The target is a restriction endonuclease subunit S from the Terrabacteria group, or possibly one domain of it. Its site is a mostly helical surface mixing charged and hydrophobic side chains, and the binder is an antibody Fv, numbered sequentially along each chain.

Target sequence: MATITFQIPDELALRLDPLKDELPQILMLGLREVEANPSNGFSGLTQILEFIASLPSPEEILALRLSDVLQAEIDTLLEKNRTEGLTPIEQRLWQQYEFVEHLVRIAKAQALLKLSEVA

Starting Fv: VH: QVQLVQSGAEVKKPGSSVKVSCKASGGIGSSPYGVYSWVRQAPGQGLEWMGGIDLFDGETNYAQKFQGRVTITADESTSTAYMELSSLRSEDTAVYYCARNQFMIPLAVWGQGTTVTVSS VL: DIQMTQSPSSVSTSVGDRVTITCRASQDIYDFLAWYQQKPGKAPKLLIYDADSLQSGVPSRFSGSGSGTDFTLTISTLQPEDFATYYCQQDLLEPLTFGGGTKVDIK

Folding the sequences together gives this model.
């Protein structure tokens, strides 16, 4: 058994008060949502990671483009950042997107090297 | 879109140096991943890439024309990139832009530009 | 370094016209080409990336085509706000390089 203490908005406290006995389950569901947070956007990232893991040819790597779904998710986060700013959860999601982009950039640099060796 | 805000206009004498800042806004601006680039435009002229910095490993790359005179740095804690150009000449009079990638799109977002005037 | 040759250097045209701008790379850049619009006193604005992909928020009258060394930006039905200077740029290899620009002016 462990105790975790943190501050929450008064409005949230009022909504949670009648649910106190269910708080461990509510937190567990929220934790699943956070851990699966990229599931709406992460499915597009997973496709990119699976593509790279399939050991594609250098030409296939250079042709890699965003899916329409992933592009739409990126655009949504970009607009929110411009207007409202990102929540901490959304900032972590964006960092996952940029980490995957970094891997793709490395893969494309390596693909260019391989193509120059063959030519 | 990420918003990039650059420092204000500068008037410099030949032989001096200028340091221009470029601050990225919002939660996206605090990302430890990204590439900042610097591009300049002399009056009535086209666009000229000067160099850039990859935040992941701090690696810089400079166009040969500016090698030895330009230094590009970044401060991740303030989400700010810097470009310093030394040994200024009248030919260095230009608008200096910073630009950043946006996912797999290099030079996707641009700052407003910083006018540097080099005059005696 | 990869040289980008852009043509024409200027074009005088009317609202409603179709405008075509070309860009040639000195070596194969695959589809690593972007197009930018710049108005006086403003920063460049990205229109097209990866040769034919439209940036979010850019009107569909703009389109890009080409691969390898020859690329085209097309404005299908020119609007008053499209009078500007347009640049191509390769993003395959550093140093990143731009075309010389095409000024689109009112006739």
């Amino acid at each position: 058994m462990a105790t975790i203490t943190f501050q929450i908005p008064d409005e949230l406290a009022l909504r949670l008060d009648p649910l106190k006995d269910e708080l461990p389950q509510i937190l567990m569901l929220g934790l699943r949502e956070v851990e699966a947070n990229p599931s709406n956007g992460f499915s597009g990232l997973t496709q990119i990671l699976e593509f790279i893991a399939s050991l594609p040819s250098p030409e296939e790597i250079l042709a890699l483009r965003l899916s329409d779904v992933l592009q739409a998710e990126i655009d949504t986060l970009l607009e929110k950042n411009r207007t409202e700013g990102l929540t901490p959860i959304e900032q972590r999601l964006w960092q996952q997107y940029e980490f995957v982009e970094h891997l793709v950039r490395i893969a494309k640099a390596q693909a260019l090297l391989k193509l120059s060796e063959v030519a | 879109q990420v918003q990039l805000v650059q420092s204000g206009a500068e008037v410099k004498k030949p032989g001096s140096s200028v340091k221009v800042s470029c601050k990225a806004s919002g939660g996206i601006g605090s990302s430890p991943y990204g590439v900042y680039s610097w591009v300049r435009q002399a009056p009535g002229q086209g666009l000229e890439w000067m160099g850039g910095i990859d935040l992941f490993d701090g690696e810089t790359n400079y166009a040969q024309k500016f090698q030895g005179r330009v230094t590009i740095t970044a401060d991740e804690s303030t989400s700010t990139a810097y470009m310093e150009l030394s040994s200024l000449r009248s030919e260095d009079t230009a608008v200096y832009y910073c630009a950043r990638n946006q996912f797999m799109i290099p030079l996707a977002v641009w700052g407003q530009g910083t006018t540097v005037t080099v005059s005696s | 370094d990869i040289q980008m040759t852009q043509s024409p250097s200027s074009v005088s045209t009317s609202v409603g016209d179709r405008v075509t701008i070309t860009c040639r790379a000195s070596q194969d850049i695959y589809d690593f080409l972007a197009w930018y619009q710049q108005k006086p006193g403003k920063a460049p604005k990205l229109l097209i990336y990866d040769a034919d992909s439209l940036q979010s928020g850019v009107p569909s009258r703009f389109s890009g085509s080409g691969s390898g060394t020859d690329f085209t930006l097309t404005i299908s039905t020119l609007q008053p706000e499209d009078f500007a200077t347009y640049y191509c740029q390769q993003d395959l290899l550093e140093p990143l390089t731009f075309g010389g620009g095409t000024k689109v002016d009112i006739k």

Every structure and binding change here is computed by a structure prediction model, not measured. Each variant is made from, and compared with, the template, meaning the best design so far.

Heavy-chain S30 (CDR-H1) grazes target Q95, and F56 (CDR-H2) rests against target H102. Weaker or stronger: the binder with S30→W/F56→W? Neither, by prediction, so the template stays. W56 adds a hydrogen bond to H102, but W30 finds no steady partner and heavy-chain G27 loses its bond to target N81. Gains and losses may cancel.

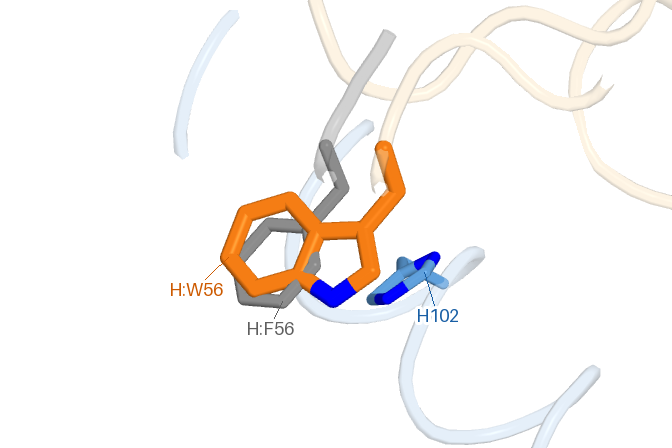
Heavy-chain F56→W beside target H102, with the old side chain gray, the new one orange and the target blue, as in all close-ups. Throughout, dashed lines are the polar contacts of just the one model drawn; the text follows the consensus of the predictions, so the two can differ.

Light-chain D50 (CDR-L2) hydrogen-bonds through its backbone to target R65. Which binds more strongly, D50→E or the template? They look equivalent in the model, and the template stands. Glutamate keeps the bond and lies against R65, while heavy-chain M104 loses touch with that arginine, apparently an even trade.

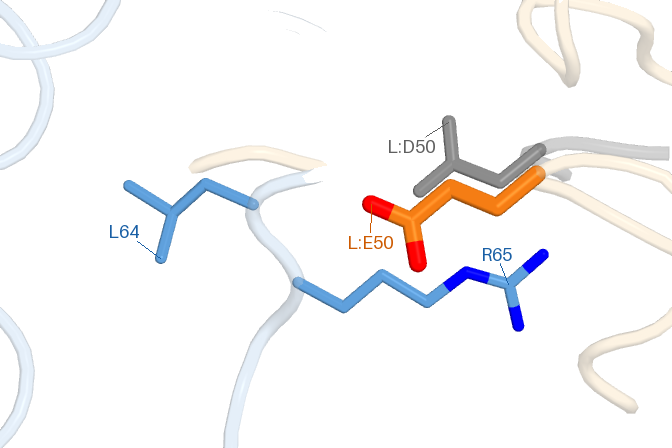
Light-chain D50→E with target L64 and R65.

In CDR-H1, heavy-chain I28 nestles among target L78, N81, L86 and W94, and S31 hydrogen-bonds to target E98. Could I28→N/S31→F weaken the interaction? Unlikely; predicted binding stays similar, and neither is kept. N28 bonds to the backbone of L86, while F31 only brushes E98. New contacts, including heavy-chain G26 with target N81, may offset those lost.

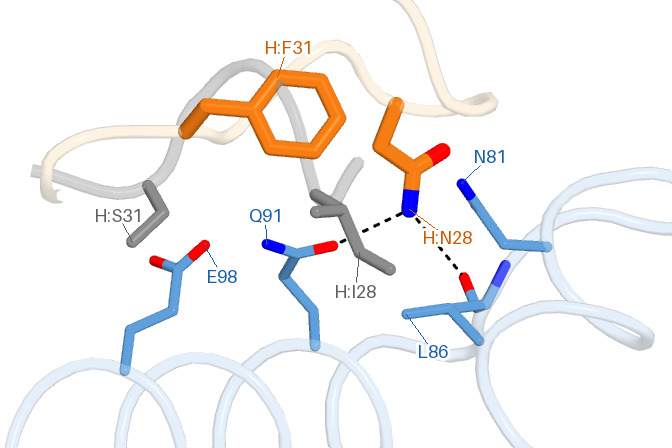
Heavy-chain I28→N/S31→F with target N81, L86, Q91 and E98, the old binder overlaid on the new pose.

Light-chain F32 (CDR-L1) lies against target L62 and K108, and heavy-chain S31 bonds to target E98. How does heavy-chain S31→D/light-chain F32→L affect recognition? Predicted recognition suffers, and the pair is dropped. The model cannot place this variant reliably, so any reason is tentative: aspartate could repel E98, and leucine offers less surface than a ring.

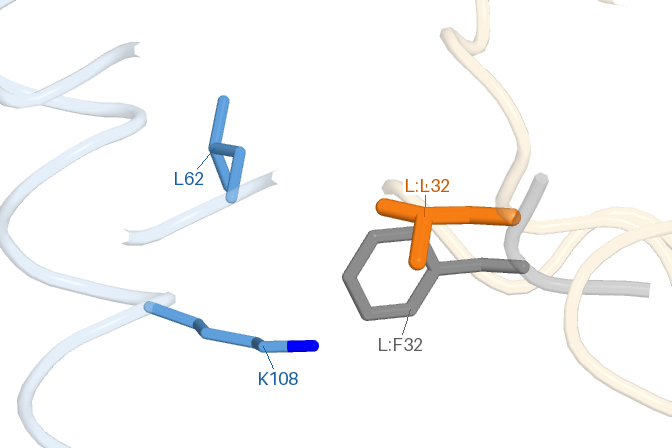
Light-chain F32→L with target L62 and K108.

Heavy-chain D54 (CDR-H2) forms a salt bridge with target R105, as light-chain D31 (CDR-L1) does with target R65. Would you call heavy-chain D54→E/light-chain D31→E a stronger or weaker binder? Neither; it is predicted to be comparable, leaving the template unchanged. E54 keeps its bridge and bonds to target H102, but E31 scarcely reaches R65. Extra length seems to suit one spot and not the other.

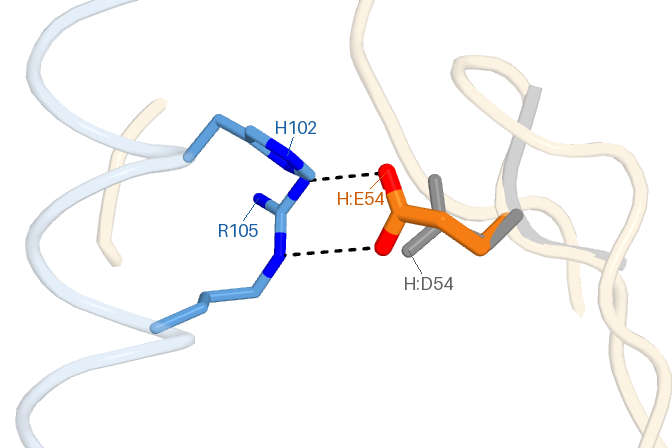
Heavy-chain D54→E with target H102 and R105.

Heavy-chain Y33 (CDR-H1) covers target E98, F99 and H102, and light-chain L92 (CDR-L3) meets target L112. Weaker or stronger: heavy-chain Y33→N/light-chain L92→W? Weaker, the model predicts, so both are discarded. No dependable pose emerges. Asparagine may be too small to cover the helix, or tryptophan too bulky beside L112.

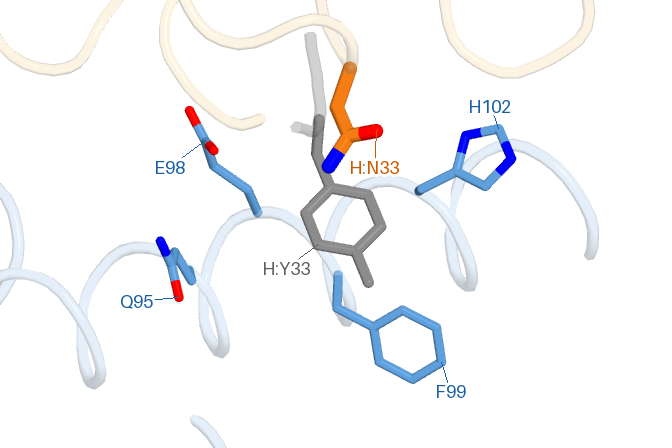
Heavy-chain Y33→N with target Q95, E98, F99 and H102.

Light-chain D50 holds target R65 through its backbone. How does D50→M rank against the template? The variant is predicted to bind more strongly and becomes the template. Methionine keeps the bond and lies along R65, while heavy-chain M104 leaves R65 and gains a backbone hydrogen bond to target E101. Glutamate also lay against R65 without benefit, so an uncharged, flexible chain is probably what suits this spot.

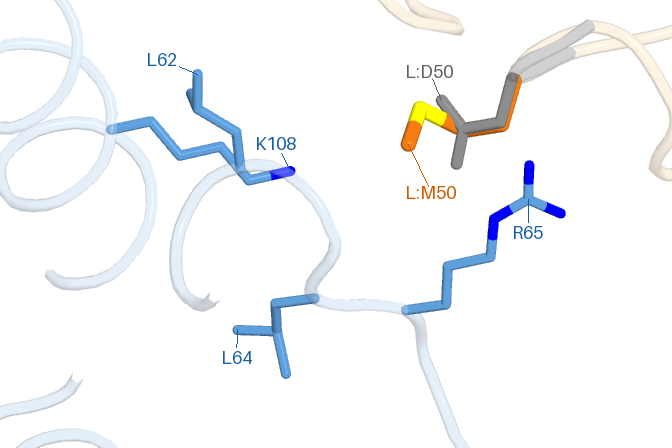
Light-chain D50→M with target L62, L64, R65 and K108.

Heavy-chain F56 touches target H102, and F103 (CDR-H3) sits among target L66, L70, I74, Y97 and E101. Could F56→Y/F103→K weaken the interaction? Unlikely; they are predicted to strengthen it, and both enter the template. Y56 still rests on H102. K103 keeps L66 and I74 and forms a salt bridge with target D75. Lysine's hydrocarbon stem and charged tip plausibly suit a greasy patch edged by an acid, though the two substitutions are not separated.

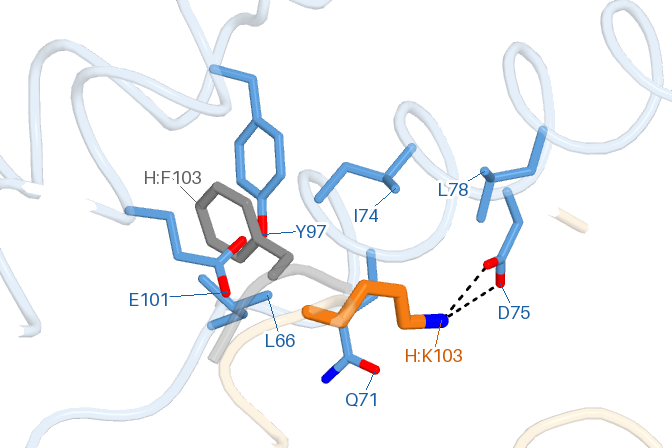
Heavy-chain F103→K with target L66, Q71, I74, D75, L78, Y97 and E101.

Heavy-chain Y33 spans target E98, F99 and H102, while D54 now only skims target H102 and R105. What does Y33→S/D54→R do to recognition? It suffers greatly in the prediction, and the template is retained. S33 makes just a backbone hydrogen bond to R105, and R54 has no steady partner. Uncovering the helix and bringing a positive charge toward R105 could both contribute.

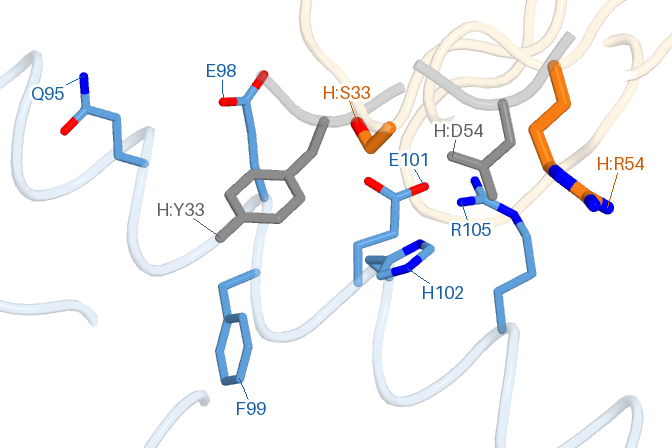
Heavy-chain Y33→S/D54→R with target Q95, E98, F99, E101, H102 and R105.

In CDR-H3, heavy-chain N101 hydrogen-bonds to target E101, and K103 bridges to target D75. Would N101→K/K103→Y make a stronger or weaker binder? A much weaker one, by prediction, so neither is adopted. K101 pairs with target E101 but sits near the like-charged R105. Y103 makes broad hydrophobic contact without the D75 bridge, and heavy-chain Y33 slips off target F99 and H102. The lost bridge and the shifted Y33 are plausible causes.

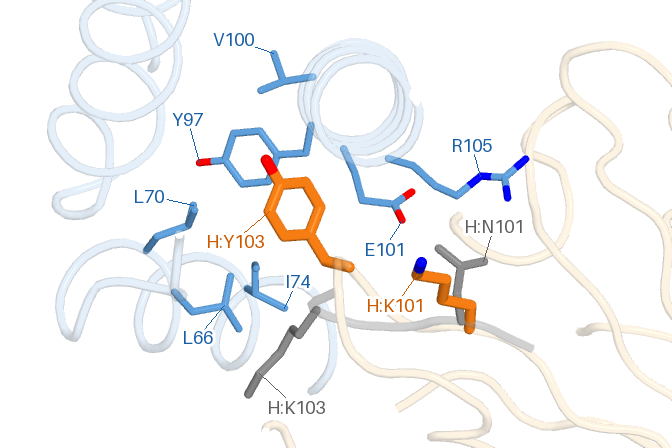
Heavy-chain N101→K/K103→Y with target L66, L70, I74, Y97, V100, E101 and R105.

Heavy-chain Y56 leans on target H102; in CDR-L2, light-chain D52 forms a salt bridge and S53 a hydrogen bond with target R65. Weaker or stronger: heavy-chain Y56→F/light-chain D52→I/S53→G? Neither, in the model, and the template holds. F56 keeps H102, while I52 and G53 let go of the target and light-chain M50 loses its bond to R65. These polar links may be worth little because water competes for them.

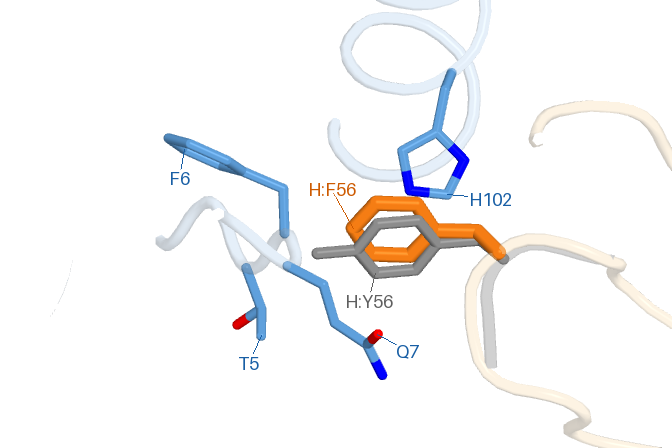
Heavy-chain Y56→F with target T5, F6, Q7 and H102.

Heavy-chain D54 lies at the edge of reach of target H102 and R105. Which binds more strongly, D54→N or the template? Their predicted binding is equivalent, so aspartate stays. Asparagine makes the same faint contacts, suggesting that the negative charge contributes little here.

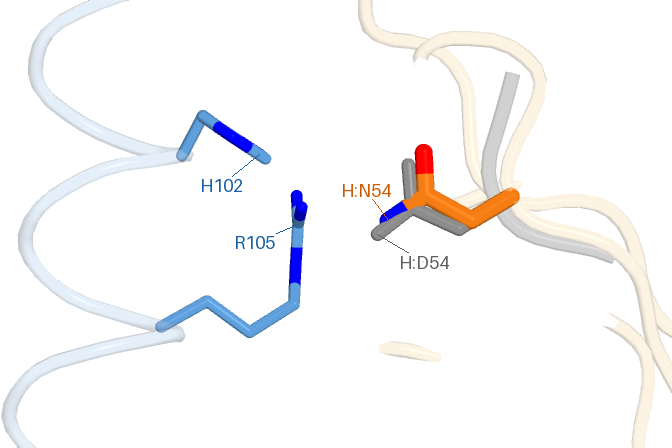
Heavy-chain D54→N with target H102 and R105.

Heavy-chain Y33 and Y56 both press on target H102, which D54 only skims. Could Y33→Q/D54→E/Y56→G weaken the interaction? Yes, the model expects so, and the set is rejected. Q33 still touches target E98, F99 and H102, and E54 bonds to H102 and bridges to target R105, but G56 contacts nothing steadily. The added polar links apparently cannot replace the aromatic rings.

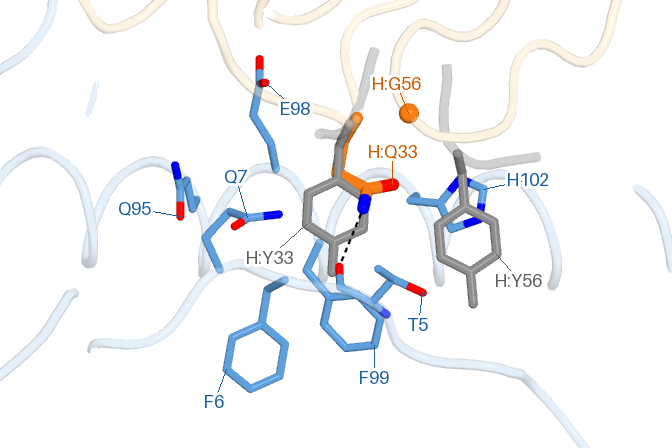
Heavy-chain Y33→Q/Y56→G with target T5, F6, Q7, Q95, E98, F99 and H102.

Heavy-chain S31 bonds to target E98, heavy-chain K103 to target D75, and light-chain D52 to target R65. How does recognition fare with heavy-chain S31→L/K103→P/light-chain D52→G? It is predicted to suffer badly, and nothing carries forward. L31 and G52 lose contact, P103 meets target I74, W94 and Y97 with no salt bridge, and heavy-chain Y33 again leaves target F99 and H102. Earlier variants tolerated losing the S31 and D52 bonds, so suspicion falls on proline, which may also distort the loop.

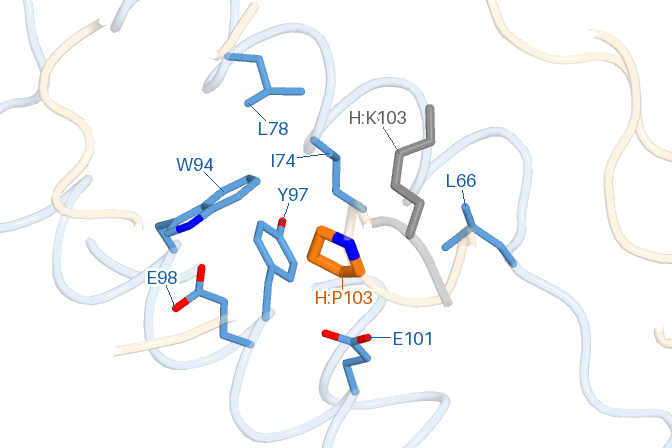
Heavy-chain K103→P with target L66, I74, L78, W94, Y97, E98 and E101.

Light-chain Y30 (CDR-L1) touches target L62, and heavy-chain D54 brushes target H102 and R105. Is heavy-chain D54→T/light-chain Y30→P a stronger or weaker binder? Neither; predicted binding is comparable, and the template remains. Both new residues lack steady contacts, and heavy-chain Y56 drifts off H102. These contacts seem to be peripheral.

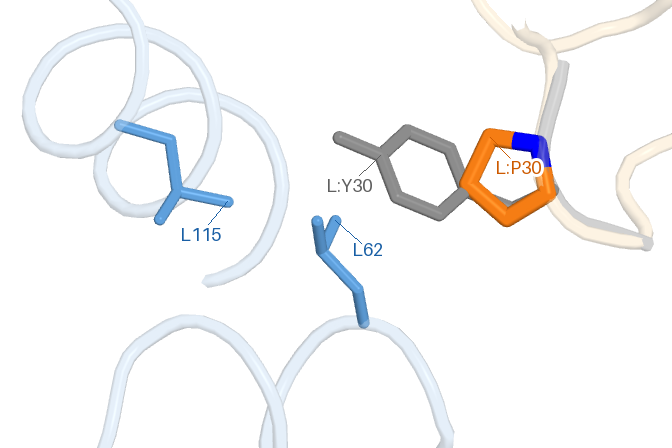
Light-chain Y30→P with target L62 and L115.

Heavy-chain I28 sits among target L78, N81, L86 and W94, Y56 on target H102, and M104 (CDR-H3) against target L66, E101 and V104. Weaker or stronger: I28→P/Y56→F/M104→L? Neither, as modelled, so none is kept. P28 retains L78 and W94, F56 holds H102 and reaches target Q7, and L104 reproduces methionine's contacts. Each replacement is hydrophobic, which probably preserves enough of the fit.

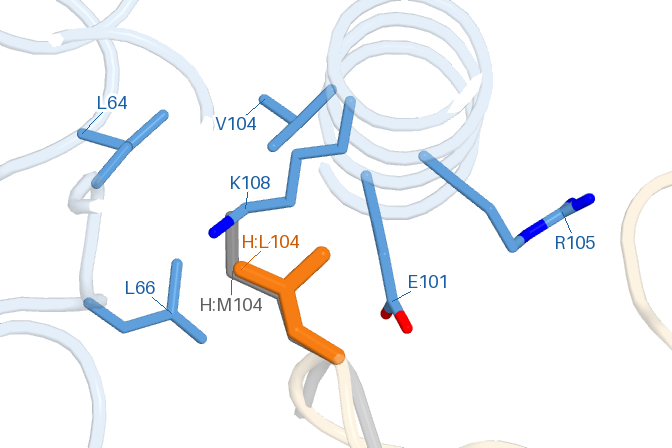
Heavy-chain M104→L with target L64, L66, E101, V104, R105 and K108.

Heavy-chain D57 (CDR-H2) has no steady partner, heavy-chain N101 bonds to target E101, and light-chain F32 lies against target L62 and K108. How does heavy-chain D57→E/N101→R/light-chain F32→Y rank against the template? The variant appears stronger in the model and replaces it. The longer E57 reaches target H102 and hydrogen-bonds to it. R101 forms a salt bridge with target E101 and lies against R105 despite their like charges, as flat guanidinium groups can. Y32 gains hydrogen bonds to K108 and the backbone of L62. Any of these could help, and none is tested alone.

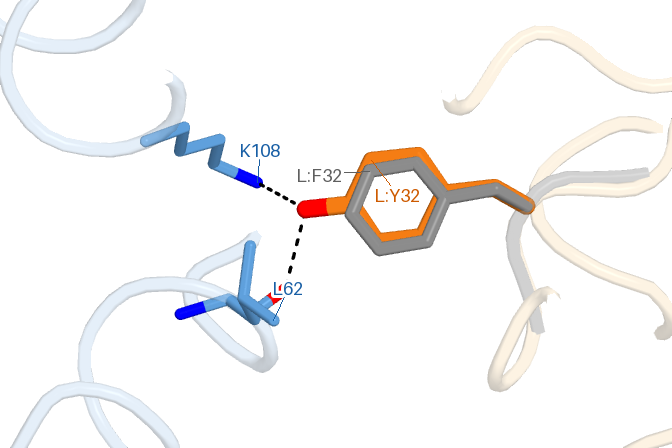
Light-chain F32→Y with target L62 and K108.

The best design overall carries heavy-chain F56→Y/D57→E/N101→R/F103→K and light-chain F32→Y/D50→M. It is predicted to bind far better than the starting Fv, with moderate confidence in the modelled interface.

Final Fv: VH: QVQLVQSGAEVKKPGSSVKVSCKASGGIGSSPYGVYSWVRQAPGQGLEWMGGIDLYEGETNYAQKFQGRVTITADESTSTAYMELSSLRSEDTAVYYCARRQKMIPLAVWGQGTTVTVSS VL: DIQMTQSPSSVSTSVGDRVTITCRASQDIYDYLAWYQQKPGKAPKLLIYMADSLQSGVPSRFSGSGSGTDFTLTISTLQPEDFATYYCQQDLLEPLTFGGGTKVDIK

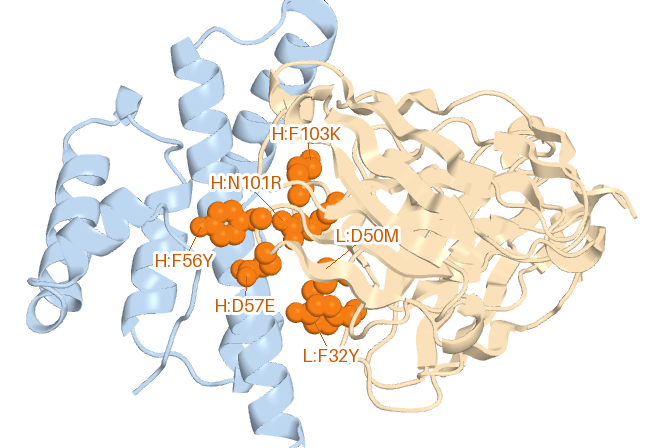
The whole final complex, target pale blue and binder pale orange, with side chains that differ from the start as orange spheres.

The predictions favor side chains that cover this target's helices while meeting its charged and polar groups. In CDR-H3, that means lysine at heavy-chain 103 for target L66, I74 and D75, methionine or leucine at 104 for target L66 and V104, and arginines at 100 and 101 for target E98 and E101. Around target F99 and H102, they favor tyrosine at heavy-chain 33, an aromatic ring at 56 and glutamate at 57. On the light chain, they favor uncharged methionine at 50 beside target R65, and tyrosine at 32 against target L62 and K108. Only the methionine's benefit is isolated; the other preferences are inferred from combined substitutions or persistent contacts.

Heavy-chain 28 and light-chain 30, 52 and 53 look tolerant, as does heavy-chain 54 with acidic or small polar residues. What to avoid, judging from the variants predicted to be weaker, is removing the ring at heavy-chain 33 or light-chain 32, putting arginine at heavy-chain 54, or giving up the lysine that reaches target D75.